The starting design is a nanobody that sits on its target, a DUF2288 domain-containing protein from Pseudomonadota, mainly through CDR2 and CDR3. The structures and binding effects described here are all computed, and none has been measured.

Target sequence: MSESVSRETLEKAKLNQETSKIAWSELQRYFAQGVVLRVDDSLDLIDVSYQVSVDNKSAVEAWVEQGVLGAVSDEQAQSWFADDRELWAVVVRPWVLVQERVQERF

Starting nanobody: QWQLVESGGGLVQAGGSLRLSCTASGRPVSSFANGWYRQTAGNEREWVAFILTTGLLNYADSVKGRFTISRDNAKNTVYLQMNSLKPEDTAVYYCARHLADILSLKFEEYWGQGTPVTVSS

The predicted pose of the binder on its target:
């Protein structure tokens, strides 16, 4: 095995393996706790989850400022509740990152 | 330093009612999302109801129409009114408070000690 495989690459592979499609009804507990984060479709869910996992506050702050990462609003939660929306989700404790569309991965 | 104290549990016959209370000292109840959870022996704690800082209410399907969550900011107290109780509602009930801040990546979580509720048939 090549020694060139970075720790970041390994952690992203783990996060990718742990990503699953989950109905909103199963996420309501985490929404009530305030820990569900919506990831805009323009971002790579795995990259965002990695940066959260390493406590990269600068990256998180920049994404929040751009409006591409943030807490799920009451209006969004009501919309997802209405049709029990299925979302891609990955857990980076205590956070649950969700995205409606996952970018194509190899 | 944080203390959440549940009260109001006990033994009640099916079809009866109980009102659970969750009182805290210190920081205002309105600064947190407040929730009720319950746990039966050998199972994980399950969510029952919550009230957000905005006042948004939500209920687990199993309790909709029977349970009502409310808060009294002056008494720093959250209530769970439980009507039309069923034996399946038998559990230890816990209150909890949550505060999450994405910008700082911080999460605060506080739990009560639990109050047992037994619903006999």
């Amino acid at each position: 095995m090549s020694e060139s495989v970075s720790r970041e690459t390994l952690e992203k592979a783990k996060l990718n393996q742990e990503t699953s499609k989950i109905a909103w009804s199963e996420l309501q507990r985490y929404f009530a706790q305030g820990v569900v984060l919506r990831v805009d479709d323009s971002l790579d869910l795995i990259d965002v989850s990695y940066q959260v996992s390493v406590d990269n506050k600068s990256a998180v702050e920049a994404w929040v400022e751009q409006g591409v990462l943030g807490a799920v609003s009451d209006e969004q939660a009501q919309s997802w509740f209405a049709d029990d929306r299925e979302l891609w989700a990955v857990v980076v404790r205590p956070w649950v990152l969700v995205q409606e569309r996952v970018q194509e991965r190899f | 330093q944080w203390q959440l104290v549940e009260s109001g549990g006990g033994l009640v016959q099916a079809g009866g009612s109980l009102r659970l209370s969750c009182t805290a000292s210190g920081r205002p109840v309105s600064s947190f999302a407040n929730g009720w959870y319950r746990q039966t022996a050998g199972n994980e704690r399950e969510w029952v109801a919550f009230i957000l800082t905005t006042g948004l209410l939500n209920y687990a399907d199993s309790v909709k129409g029977r349970f009502t969550i409310s808060r009294d900011n002056a008494k720093n107290t959250v209530y769970l009114q439980m009507n039309s109780l069923k034996p399946e509602d038998t559990a230890v009930y816990y209150c909890a408070r949550h505060l999450a801040d994405i910008l700082s990546l911080k999460f605060e979580e506080y739990w009560g000690q639990g109050t047992p509720v037994t619903v006999s048939s």

Numbering runs sequentially along each chain and follows no antibody scheme. CDR3 lays A100, I102, L103, L105 and F107 over a largely hydrophobic target surface that includes V35, L37, V60, V64, P94 and W95, while its H98 meets target Q33. In CDR2, F50, L52 and L56 cover the target's helical F31 and A32, and T54 hydrogen bonds to target D74. Framework W47 rests on target R29. Each step modifies the working design, meaning the best variant so far, and every substitution is in the nanobody.

Step 1 combines D101G and I102L in CDR3. D101 only grazes target W95, whereas I102 nestles against target L37, V60 and V64. The variant ranks far worse and has no reliable bound model. Glycine may loosen the loop, or leucine may fit the hydrophobic patch poorly, but the two effects cannot be separated.

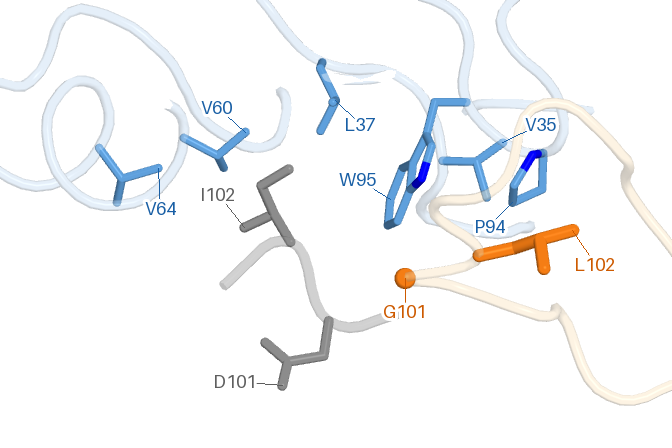
I102L and D101G are overlaid on the earlier pose near target L37, V60, V64 and W95, with old side chains gray, new ones orange and target residues blue. In every panel, a dashed line is a polar contact in that particular model; the text counts only contacts that most of the models share.

Step 2 pairs L56N in CDR2 with L105K in CDR3. L56 lies against target F31 and D74, and L105 against target D55, V60 and W95. Together they are predicted to diminish binding. The pose is uncertain, though replacing two leucines with polar side chains plausibly costs hydrophobic packing in both loops.

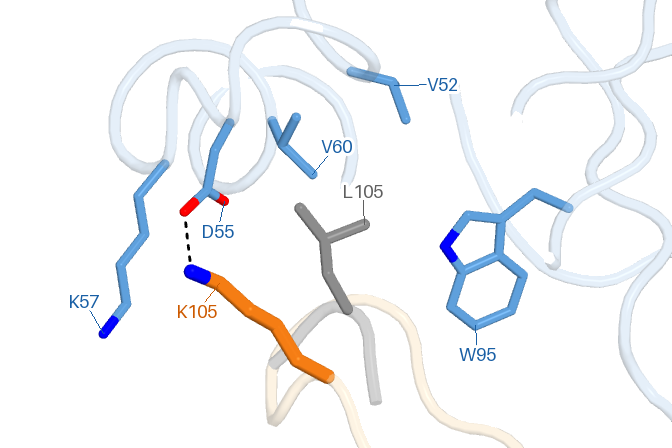
L105K is shown with target D55, K57, V60 and W95.

Step 3 makes H98N at the CDR3 position that leans on target Q33. It ranks far worse, leaving no trustworthy contacts to inspect. Asparagine can still form hydrogen bonds, so the missing feature may be the size and flat face of the histidine ring.

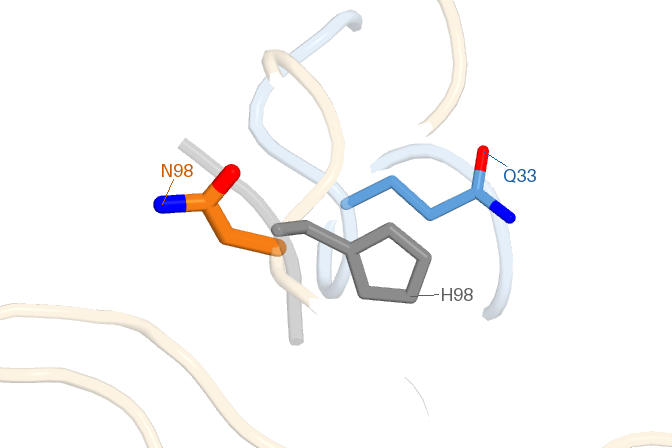
H98N is placed on the earlier pose beside target Q33.

In step 4, L52Y changes a CDR2 leucine that touches target F31 and A32. This variant ranks worse, and its placement is unresolved. A broad, rigid ring may be hard to accommodate against that helix.

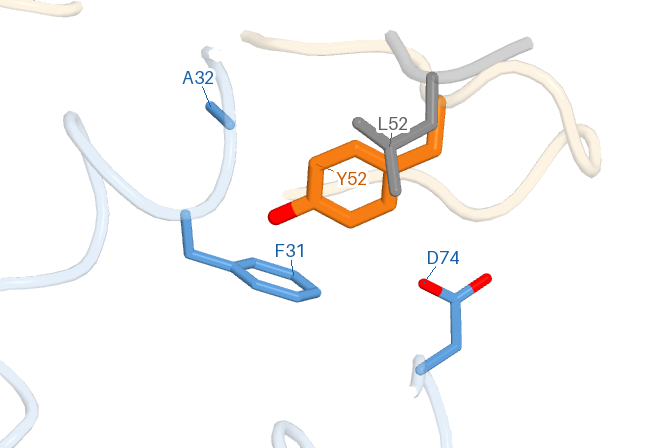
L52Y appears with target F31, A32 and D74.

Step 5 returns to the histidine beside target Q33 with H98E. The substitution is predicted to diminish binding sharply, and no dependable pose emerges. Glutamate, like asparagine, lacks a ring, and it adds a charge that may be costly to bury.

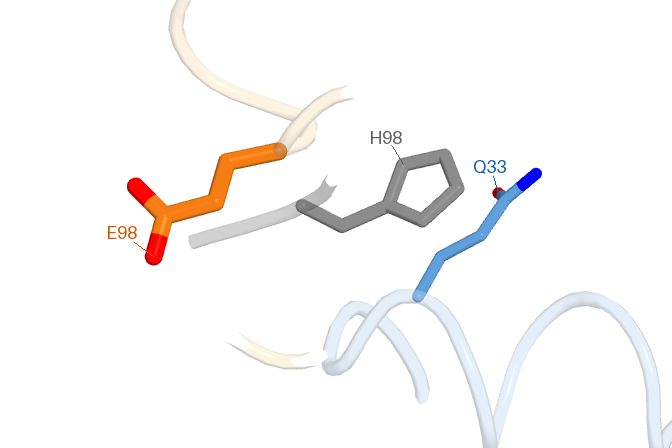
H98E is overlaid on the earlier pose next to target Q33.

Step 6 is K106S, at a CDR3 lysine that just brushes target W95. It ranks better and becomes the working design. Serine touches W95 just as lightly, so the contacts do not explain the gain.

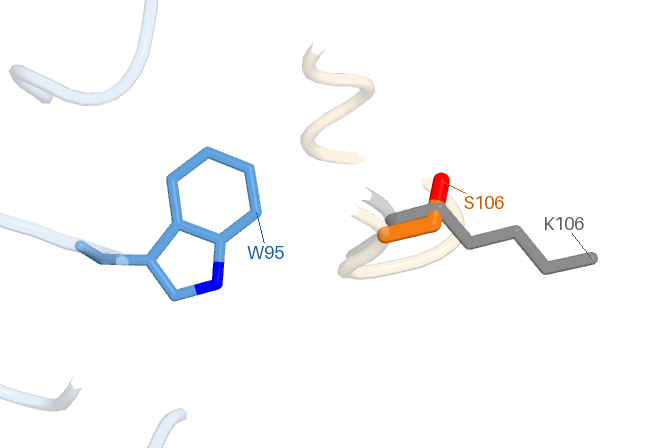
K106S is shown beside target W95.

Step 7 brings A100V and F107L into CDR3. A100 sits against target G34 and W95, and F107 against target V35 and P94. The pair ranks far worse, without a credible bound arrangement. Valine could crowd a space suited to alanine, and leucine could cover less surface than the aromatic ring. Either or both may be responsible.

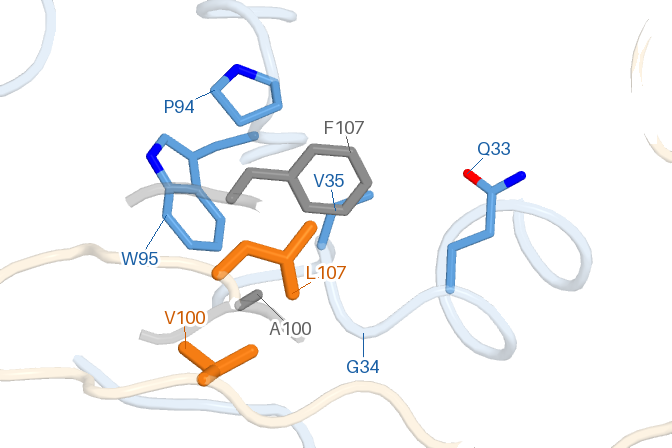
A100V and F107L appear with target G34, V35, P94 and W95.

Step 8 changes that phenylalanine alone, with F107M replacing the ring that lies on target V35 and P94. It is predicted to diminish binding greatly. The new contacts are uncertain, but since methionine is also nonpolar, hydrophobicity alone seems insufficient. A flat aromatic face often packs well on proline, which may be what matters here.

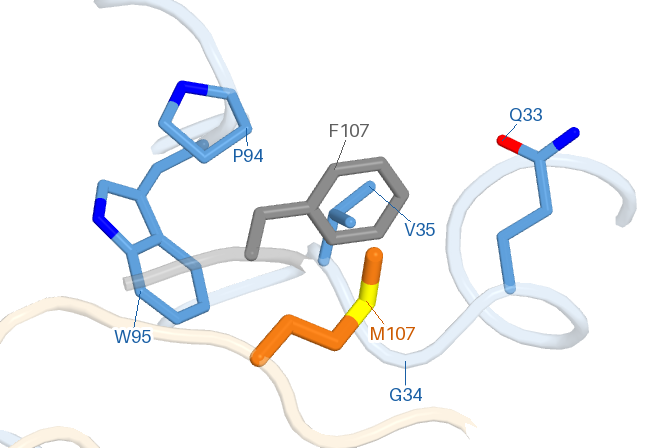
F107M is shown with target Q33, V35, P94 and W95.

Step 9 combines F50W in CDR2 with L105I in CDR3. F50 contacts target A32 and Q33, while L105 contacts target D55, K57, V60 and W95. The result ranks far worse and cannot be placed with confidence. Both positions stay hydrophobic, which suggests a problem of shape, whether from tryptophan's bulk or isoleucine's branching near the backbone.

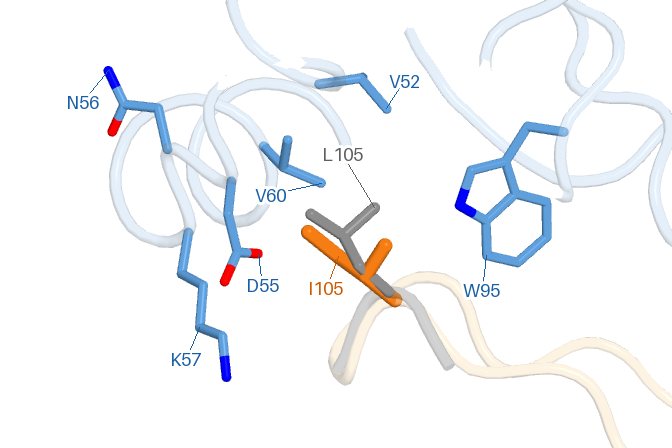
L105I is drawn among target D55, K57, V60 and W95.

Step 10 makes H98Y and S104E in CDR3, where H98 rests on target Q33 and S104 skims target K57. The ranking is essentially unchanged, so neither is carried forward from this step. Both new residues keep those contacts, and nanobody F107 also reaches Q33. Set against the asparagine and glutamate variants, this suggests that position 98 needs a ring, although the accompanying substitution could mask a cost.

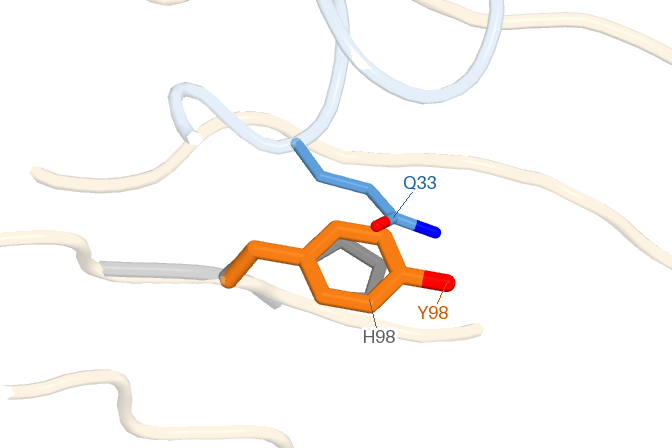
H98Y is shown next to target Q33.

Step 11 puts L52R into CDR2, replacing the leucine on target F31 and A32. It is predicted to boost binding greatly and joins K106S in the working design. Arginine keeps both packing contacts, hydrogen bonds to the backbone of target F31 and forms a salt bridge with target D74. Elsewhere, W47 gains contact with target Q28, F50 with target F31, and I102 with target G70. The likely advantage over leucine and tyrosine is a flexible stem that can lie along the helix while its charged tip reaches polar partners.

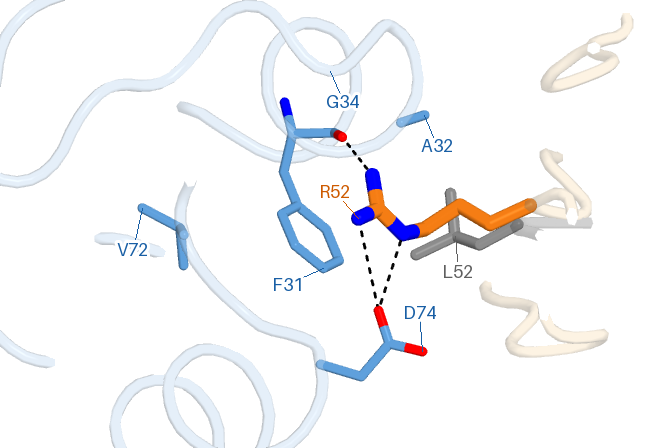
L52R appears with target F31, A32 and D74.

Step 12 tries L56F at the CDR2 leucine touching target F31 and D74. It ranks about the same, and leucine stays. Phenylalanine preserves both contacts and extends to target Q78, so there appears to be room for a ring but little reward for the added surface.

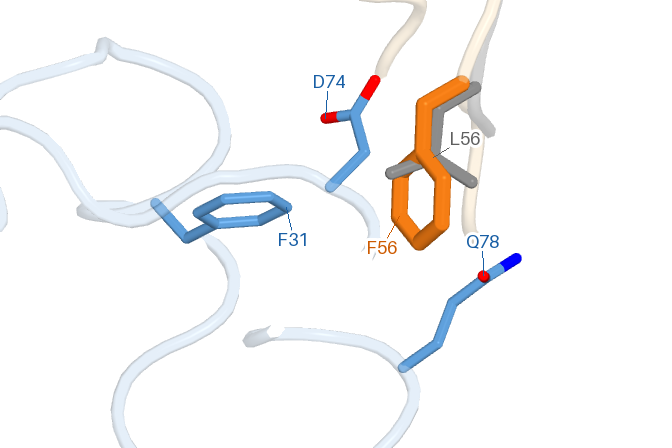
L56F is shown with target F31, D74 and Q78.

Step 13 is D101N, at the CDR3 aspartate in marginal contact with target W95. Predicted binding holds level, and the working design keeps aspartate. Asparagine is equally peripheral, suggesting that the negative charge matters little. Whether glycine alone would be tolerated remains open.

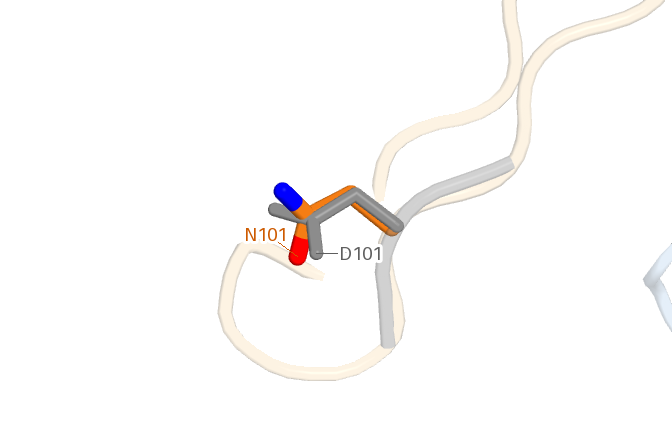
D101N is shown with no target residue near enough to draw.

Step 14 takes L105K by itself, replacing the leucine against target D55, V60 and W95. The variant ranks worse. Lysine makes a salt bridge with D55 but gives up the leucine's packing. Nanobody I102 also loses target V60 and V64 while picking up W95, and R52 loses target A32. The new charge pair apparently cannot repay the disturbance to the hydrophobic patch. Compare L52R, which adds its salt bridge while preserving the packing.

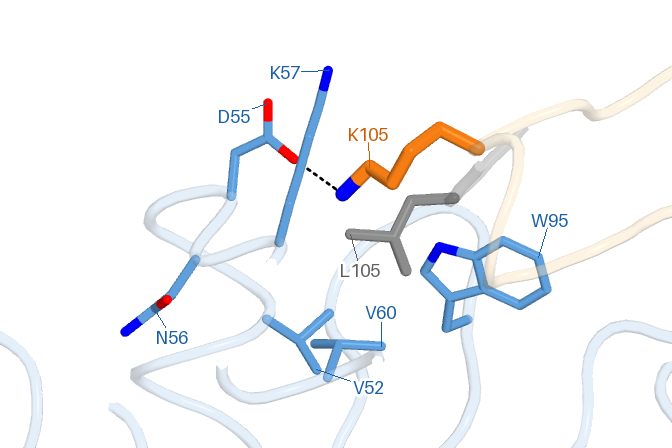
L105K is drawn among target D55, K57, V60 and W95.

Step 15 combines F50M and S104E. In the working design, F50 touches target Q28, F31 and A32, and S104 grazes target K57. The pair is predicted to boost binding, and both are kept. M50 settles against target A32 and Q33, nanobody N58 gains contact with A32, and E104 only brushes target D55 and K57. Flexible methionine may fit the helix more easily than a ring, while glutamate may benefit from the nearby lysine. Neither is tested alone, so the credit belongs to the pair.

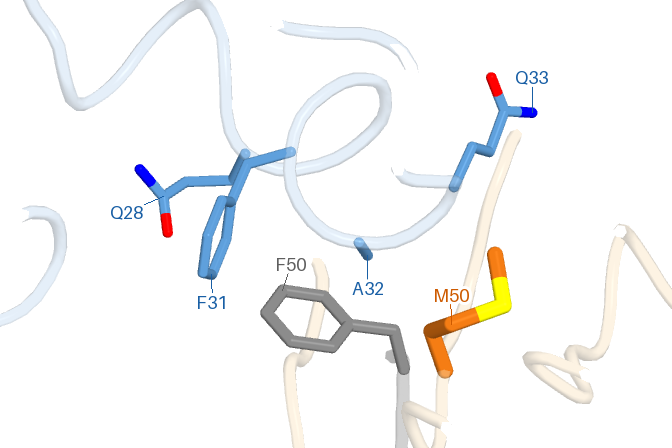
F50M appears with target Q28, F31, A32 and Q33.

Step 16 joins T54S in CDR2 with F107E in CDR3. T54 packs against and hydrogen bonds to target D74, while F107 covers target Q33, V35 and P94. This ranks far worse, with no reliable pose. Given F107M, trading the ring for a charge on a nonpolar surface is the likelier cause, though T54S may contribute.

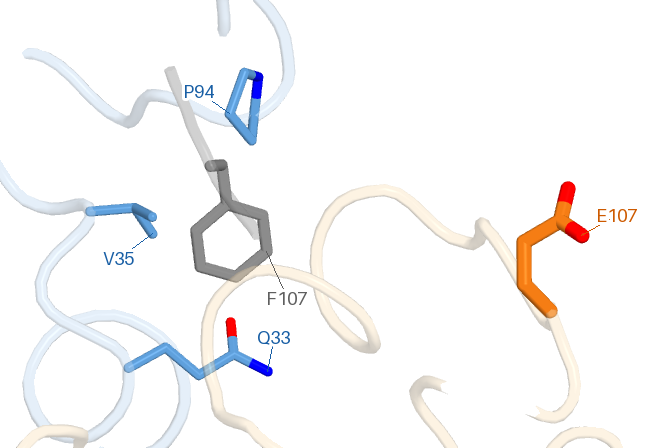
F107E is overlaid on the earlier pose with target Q33, V35 and P94.

Step 17 makes T54K, again replacing the threonine bonded to target D74. The ranking stays about level, so threonine remains. Lysine loses the hydrogen bond and scarcely reaches D74, forming no salt bridge despite the opposite charges. That hydrogen bond therefore looks dispensable, perhaps because R52 already engages the aspartate.

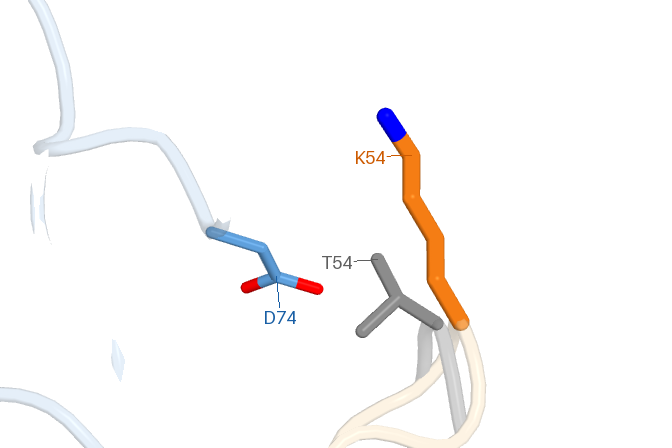
T54K is shown beside target D74.

The best design of the series carries F50M, L52R, S104E and K106S, and ranks far better than the start. Its interface is confidently modelled and also includes a hydrogen bond from framework Y37 to target Q33.

Final nanobody: QWQLVESGGGLVQAGGSLRLSCTASGRPVSSFANGWYRQTAGNEREWVAMIRTTGLLNYADSVKGRFTISRDNAKNTVYLQMNSLKPEDTAVYYCARHLADILELSFEEYWGQGTPVTVSS

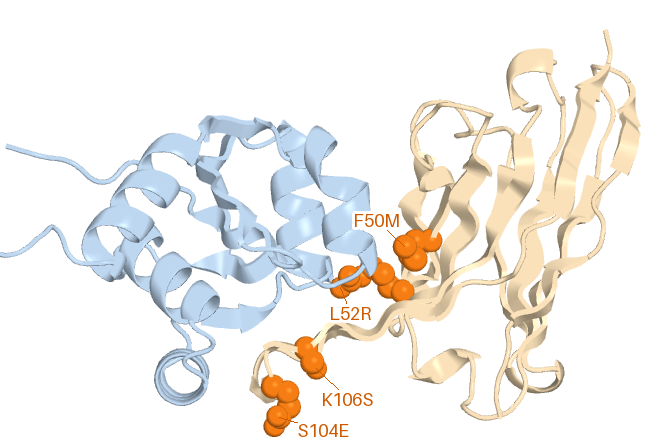
The whole final complex shows the target in pale blue and the nanobody in pale orange, with side chains that differ from the start as orange spheres.

For this target, the predictions favor a closely fitted hydrophobic CDR3 and a CDR2 that combines packing with polar contacts. The clearest preferences are arginine at 52, linking target F31 and D74, and phenylalanine at 107, over target V35 and P94. They also favor a ring at 98 against target Q33 and leucine at 105 against target V60 and W95. Small A100 and branched I102 are worth retaining, although the evidence comes from paired substitutions, and L103 contacts target V64 but is untested. Serine is preferred to lysine at 106, and M50 with E104 is favored as a pair. There is some latitude at 54, 56 and 101, which accept lysine, phenylalanine and asparagine respectively. The changes to avoid are tyrosine at 52, loss of the ring at 98 or 107, and a charge at 105 that gains a salt bridge at the expense of hydrophobic packing.